Side-chain variants of a nanobody modelled against Antigen 84

A phenylalanine flanked by small alanines marked the helical face of this site on Antigen 84 from Acidipropionibacterium, with acidic residues and arginines lying around it. All structures and binding effects described here were computed, and none was measured.

Target sequence: MTSDLPITPAEIQSVRFSAGHRGDYRTGDVDAFLDALIAEVRSDRPIDQMLSDARFRMATKRDQAYPAREVDDFITGLRGRPVQATDDSSIFDAAPYTPPHHSIWSRLTGR

Starting nanobody (VHH) sequence: EVQLVESGGGLVQAGGSLRLSCVASGITLSEYMSAWYRQPPGNERDWVATIINEKPYYADSVKGRFTVSRDNAKNTLYLQMNSLEPEDTATYYCWDSEEDIWGQGTLVTVSS

The predicted pose of the binder on its target:
């Protein structure tokens, strides 16, 4: 059985991966997927199909990458859990969630 | 040789609409995942929308106003932008997972 805690937008937004290598997953693919996943969780929509369909292209030597195992472990840890669109609205200011000022590599550890 | 070319940007009044196009050449757009990002003046790139297996996903700030779509026959990704607000002013970039590449961007300016 996976965790009994619901999936929140914050859990997905806060995940960080170490730097991967050639043959791991392209950071661009993973980041675009996780951004979309956050939007579904915020909308209180089911994500099980999206998680099951997740695919990421392999990085070449020129690409930034996240370790495939870390990404796969994170995705697997989300499967079968209920979503919660979060009640963090009680601390929510007028400003929306703002991603870090990093470009497309916002989830690398130490950045 | 391989490139993504965005077009359709311009100056528009608040409340107006624009349709952006991203045409791929030298590659075929991925049938899996493509995305739009934007870079507001003086800020980092923000995610706008992703299309995965023909299902679209949107940032909260654009949901209900923007529509992403892909026309595989024309090798083109689209972003229909309605009810534009001054906060939508940015250079818009398309991205495609096939080559992990970016276009050079198209500027959208929304006047109040």

Residues were numbered sequentially along each chain, without an antibody numbering scheme. In the starting model, binder Met33 lay against target Asp29, Ala32 and Phe33, while binder Trp47, Tyr57 and Trp95 covered neighbouring helical surface. Every mutation was made in the binder, and each variant was compared with the template, the best design at that point.

Applied to the starting nanobody, p.Ser97Gln in CDR3 was predicted to benefit binding. Serine had offered only a backbone hydrogen bond to target Arg26. Glutamine hydrogen-bonded to target Asp29 and the Arg55 backbone and rested against Arg57, suggesting that a longer polar side chain could bridge helix and loop. Binder Tyr32 and Thr50 also gained hydrogen bonds. This variant became the template.

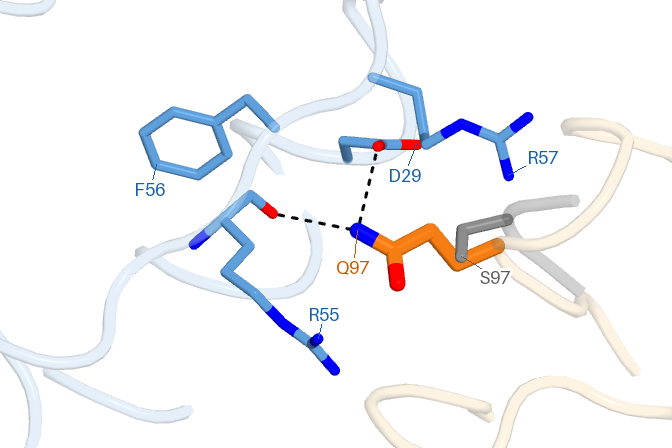
The p.Ser97Gln mutation beside target Asp29, Arg55 and Arg57, with the old side chain gray, the new one orange and target residues blue. Dashes in these pictures mark polar contacts in a single prediction; the description keeps to bonds found in a majority of the models.

With p.Tyr57Phe in CDR2 and p.Gln97Asn applied together, predicted binding was reduced. Phenylalanine kept the tyrosine's packing on target Ala36, Glu40 and Met50. Asparagine still bonded to target Asp29, and its backbone to Arg26, but it lost Arg55 and Arg57. Its shorter reach was a plausible cause, although the pair was not separated. The template was retained.

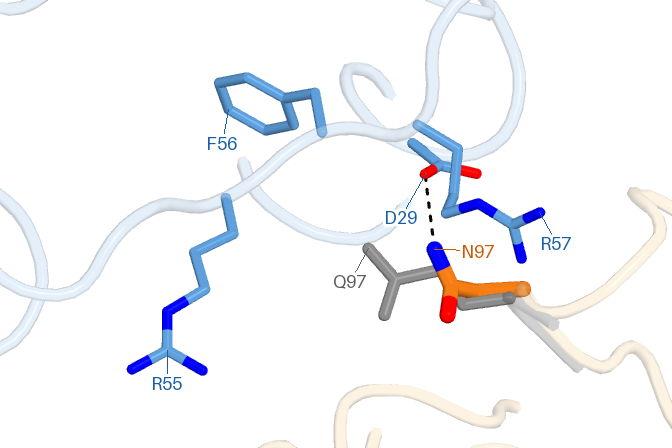
The p.Gln97Asn mutation with target Asp29, Arg55 and Arg57.

Grafting p.Lys55Arg onto CDR2 of the template loosened its modelled grip. Lysine had formed a salt bridge with target Glu40 despite lying near Arg45. Arginine lost the bridge yet remained near that like charge, so preserving the positive charge was apparently insufficient. Lys55 was kept.

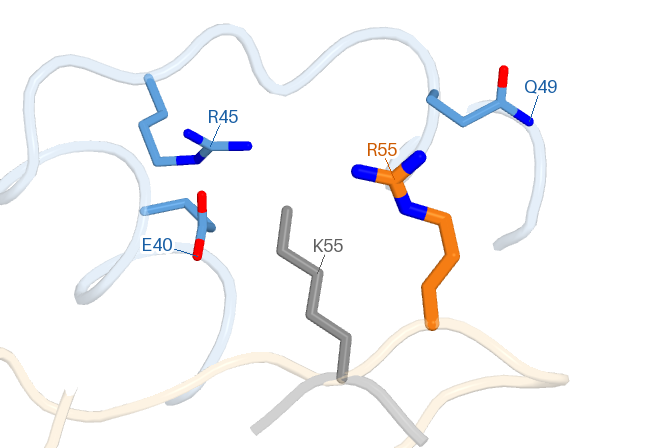
The p.Lys55Arg mutation with target Glu40 and Arg45.

The combination of p.Tyr57Phe and CDR3 p.Glu98Gln was predicted to be beneficial. Phenylalanine again covered target Ala36, Glu40 and Met50, implying that the hydroxyl was dispensable. At binder position 98, a neutral hydrogen bond replaced the salt bridge to target Arg57, and the backbone bond persisted. Binder Glu44 also met target His101. Neither mutation could be credited alone, and both were carried forward.

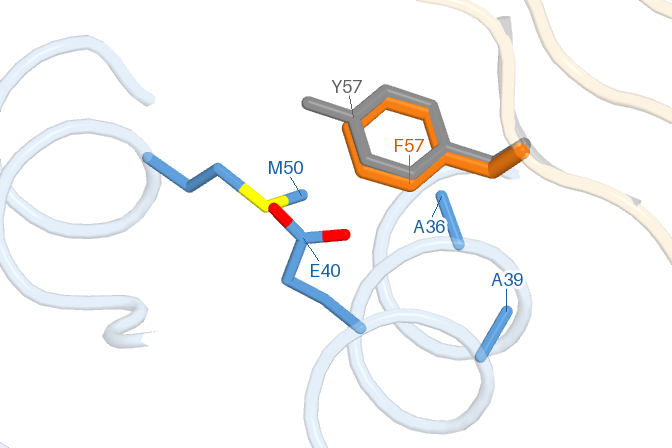
The p.Tyr57Phe mutation with target Ala36, Glu40 and Met50.

With p.Thr50Ile in CDR2, computed binding was greatly reduced. Threonine had hydrogen-bonded to the backbone of target Ala32 and packed against Ala36, whereas isoleucine only pressed on Ala32. Binder Tyr32 also lost its bonds to the target Asp53 and Arg55 backbone. A larger side chain without a hydroxyl probably disturbed the close approach to the helix, and the mutation was discarded.

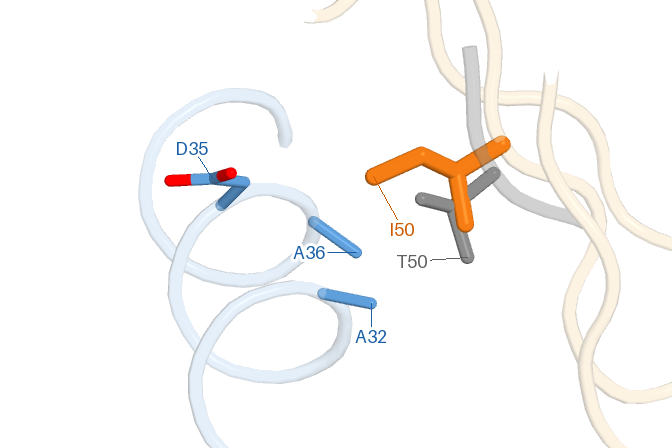
The p.Thr50Ile mutation with target Ala32, Asp35 and Ala36.

Introducing CDR1 p.Tyr32Ser with CDR3 p.Asp100Tyr severely weakened the predicted grip. Binder Tyr32 had rested on target Ala54 and Arg55 and bonded to the Asp53 and Arg55 backbone, while binder Asp100 had lain against target Arg26, near the like-charged Asp63. The variant could not be placed reliably, so its contacts were unknown. Serine would lack the tyrosine's reach and surface, but this pair alone could not assign the cause. Neither change was kept.

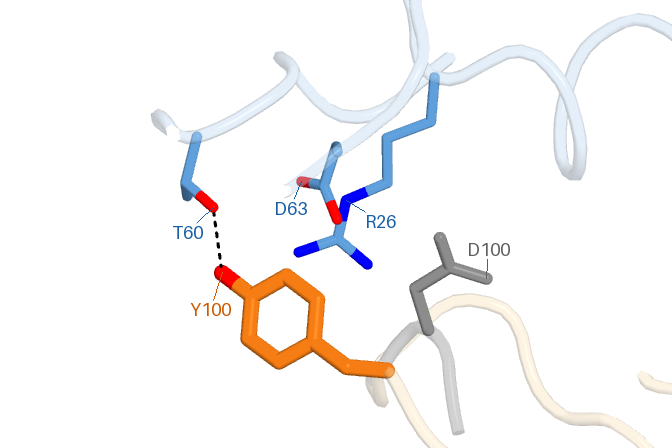
The p.Asp100Tyr mutation with target Arg26, Thr60 and Asp63.

Together, p.Phe57Asn and p.Gln97Met were predicted to be highly detrimental. No dependable complex emerged. The first removed the ring that had covered target Ala36, Glu40 and Met50, and the second removed the amide that had bonded to target Asp29 and Arg55. Either loss might have been responsible, and the template stood.

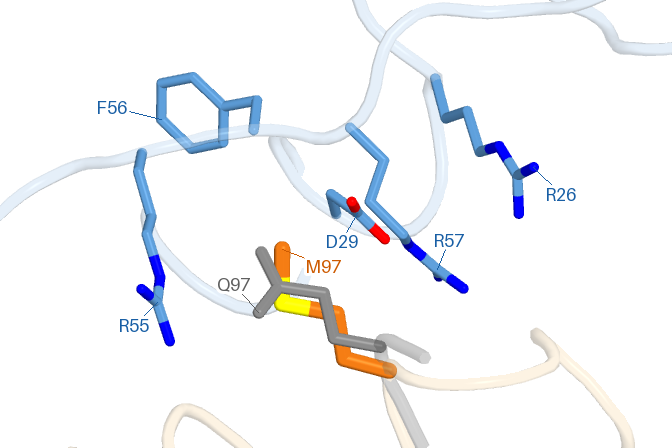
The p.Gln97Met mutation with target Arg26, Asp29, Arg55 and Arg57.

With CDR1 p.Met33Arg and CDR2 p.Tyr58Thr applied, expected binding fell sharply. The binding arrangement was again uncertain. Methionine had fitted against target Asp29, Ala32 and Phe33, whereas binder Tyr58 had only grazed target Ala39. A bulky charge in the methionine's largely nonpolar setting seemed the likelier problem, although it was not tested alone. Both mutations were dropped.

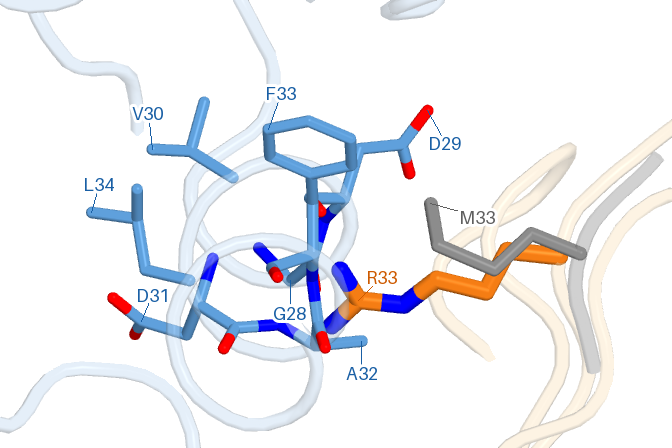
The p.Met33Arg mutation, with the variant laid onto the earlier design's pose, near target Asp29, Ala32 and Phe33.

Grafting p.Phe57Thr onto the template greatly loosened its modelled hold. Threonine touched target Glu40 but no longer reached Ala36 or Met50, and binder Thr50 lost its bond to target Ala32. This single change suggested that the patch needed a broad side chain, consistent with the earlier pair containing Asn57. Phenylalanine was retained.

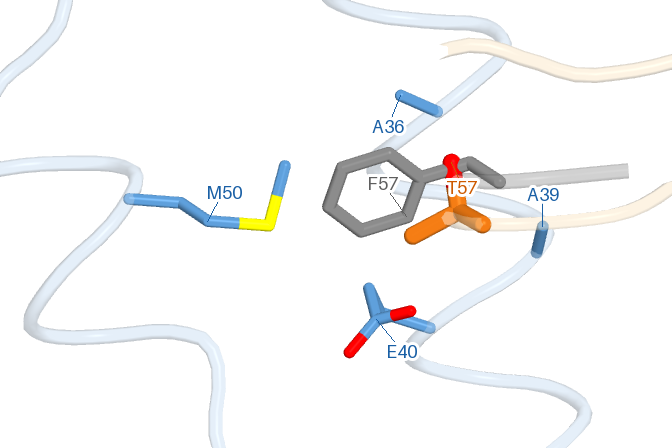
The p.Phe57Thr mutation with target Ala36, Glu40 and Met50.

The mutation p.Gln98Asn was predicted to favor binding. Asparagine preserved the backbone hydrogen bond to target Arg57 but gave up the side-chain bond, and binder Glu44 and Trp47 lost packing on target His101 and Ala39, respectively. The contacts did not explain the gain. This variant became the template.

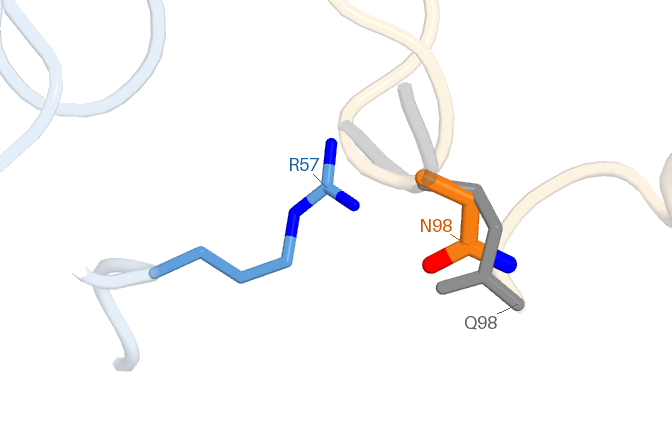
The p.Gln98Asn mutation beside target Arg57.

With p.Thr50Ile applied to this newer template, computed binding was reduced. Isoleucine again exchanged the hydrogen bond to target Ala32 and the packing on Ala36 for simple contact with Ala32. Binder Trp47 lost target Ala36, and binder Ile52 lost target Phe33. Both backgrounds thus favored the smaller, hydrogen-bonding threonine, which stayed.

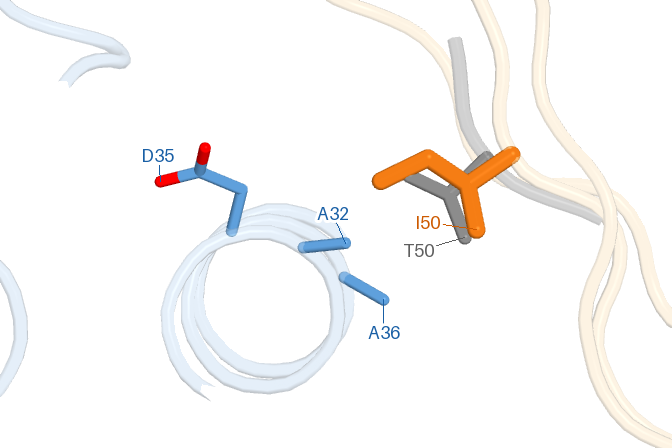
The p.Thr50Ile mutation in the newer template, with target Ala32, Asp35 and Ala36.

Adding p.Tyr32Phe and p.Gln97Ala badly weakened the predicted grip. No trustworthy arrangement was found. In the template, binder Tyr32 had bonded to the target Asp53 backbone and leaned on Arg55, and binder Gln97 had linked target Asp29, Arg55 and Arg57. Removing the hydroxyl and the amide together probably stripped polar anchors from the target loop, but their shares were unresolved. The pair was rejected.

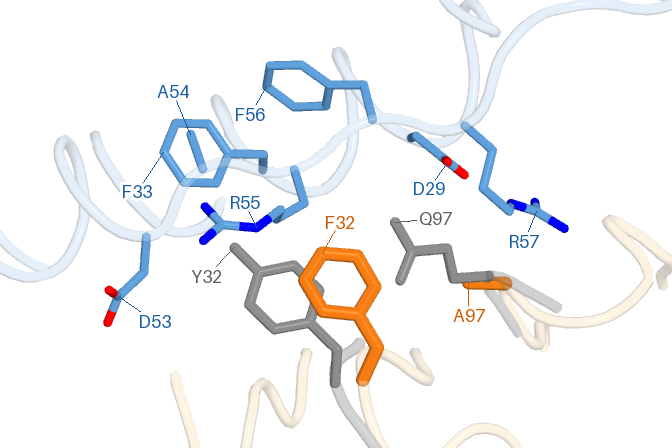
The p.Tyr32Phe and p.Gln97Ala mutations with target Asp29, Asp53, Arg55 and Arg57.

Applied together, p.Tyr58Ile and CDR3 p.Glu99Ala were predicted to be beneficial. Isoleucine, like tyrosine, only brushed target Ala39. Glutamate had marginally touched target Arg57, and alanine made no persistent contact. Elsewhere, binder Trp47 regained target Ala39 and binder Asp100 formed a salt bridge with target Arg26. The benefit was therefore possibly indirect and could not be assigned to either mutation. Both entered the template.

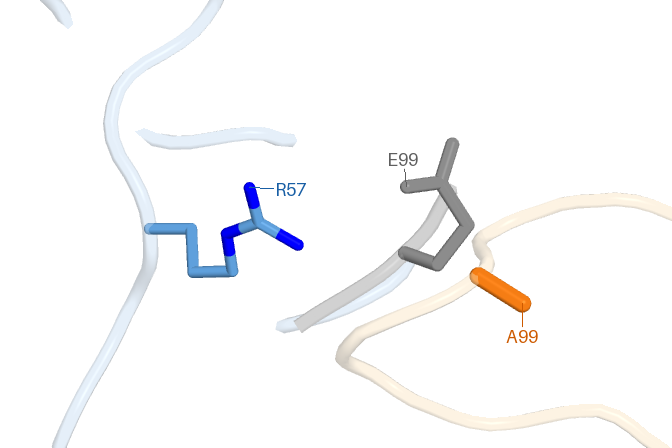
The p.Glu99Ala mutation beside target Arg57.

With the reversion p.Gln97Ser, modelled binding declined. Serine kept the backbone bonds to target Arg26 and Arg57 and a hydrogen bond to Asp29, but lost the bond to the Arg55 backbone and the packing on Asp29 and Arg57. As with asparagine, polarity without glutamine's length appeared inadequate. Gln97 remained.

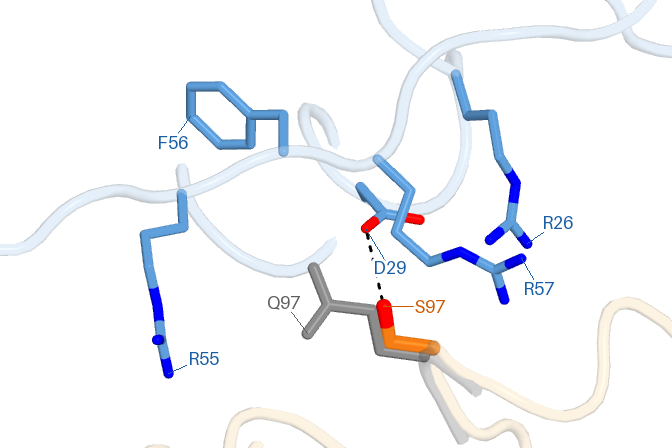
The p.Gln97Ser mutation with target Arg26, Asp29, Arg55 and Arg57.

Grafting p.Asp100Tyr alone onto the template left its predicted grip about the same. Tyrosine still lay against target Arg26, losing the salt bridge but also the like-charge proximity to Asp63, effects that may have cancelled. This tolerance pointed to p.Tyr32Ser as the likelier cause of the earlier paired loss, though the template had since changed. Asp100 was kept.

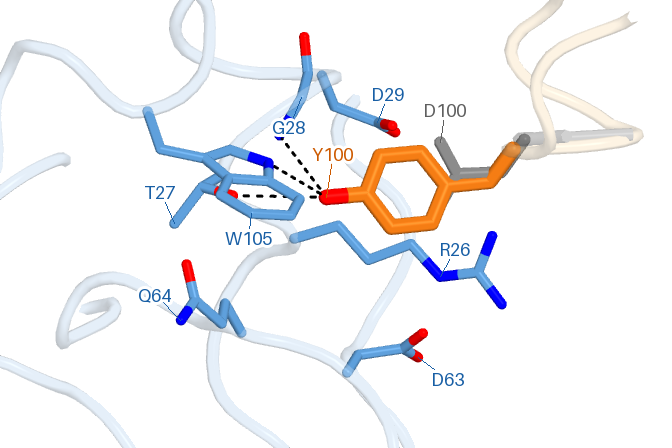
The p.Asp100Tyr mutation with target Arg26, Asp29 and Asp63.

The pair p.Tyr32Leu and p.Asp100Glu was predicted to be strongly detrimental. It yielded no reliable complex. Leucine could not reproduce the tyrosine's ring against target Ala54 and Arg55 or offer a hydroxyl, whereas glutamate preserved the charge that had paired with target Arg26. Position 32 was thus the likelier source, although it was never mutated alone. The template was unchanged.

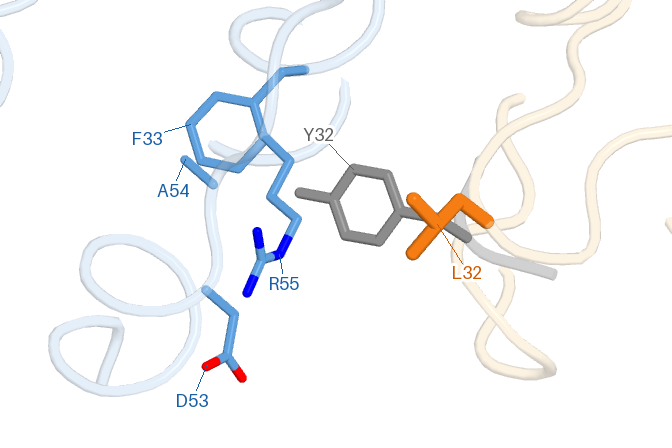
The p.Tyr32Leu mutation with target Phe33, Asp53, Ala54 and Arg55.

The best design overall carried p.Tyr57Phe, p.Tyr58Ile, p.Ser97Gln, p.Glu98Asn and p.Glu99Ala. Its interface was modelled with confidence, and it was predicted to bind far better than the starting nanobody.

Final sequence: EVQLVESGGGLVQAGGSLRLSCVASGITLSEYMSAWYRQPPGNERDWVATIINEKPFIADSVKGRFTVSRDNAKNTLYLQMNSLEPEDTATYYCWDQNADIWGQGTLVTVSS

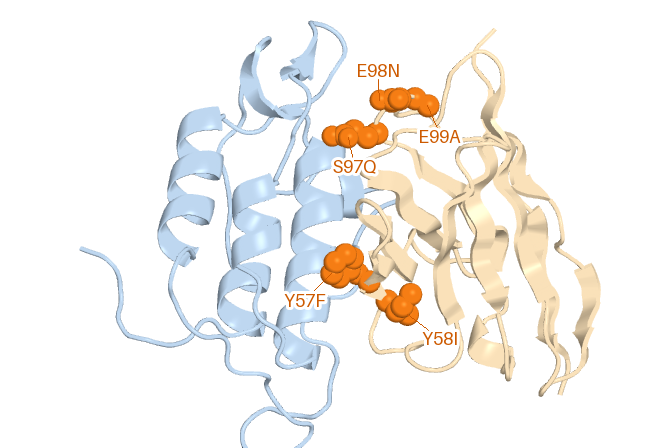
The final complex, with the target pale blue, the binder pale orange and side chains differing from the start shown as orange spheres.

Overall, the predictions favored close packing along the target helix with polar anchors on the adjoining loop. In the binder, this meant an aromatic ring at position 57 over target Ala36, Glu40 and Met50, a small hydroxyl-bearing Thr50 at target Ala32, Lys55 paired with target Glu40, and a long polar Gln97 spanning target Asp29, Arg55 and Arg57. Paired variants also supported keeping binder Tyr32 at target Arg55 and Met33 at target Phe33, while binder Trp47 and Trp95 covered the helix but were never varied. Neutral residues at binder positions 98 and 99 accompanied gains, and position 100 accepted aspartate or tyrosine. The predictions disfavored shrinking binder residues 57 or 97, placing isoleucine at 50 or arginine at 55, and, less certainly, replacing Tyr32 or putting a charge at 33.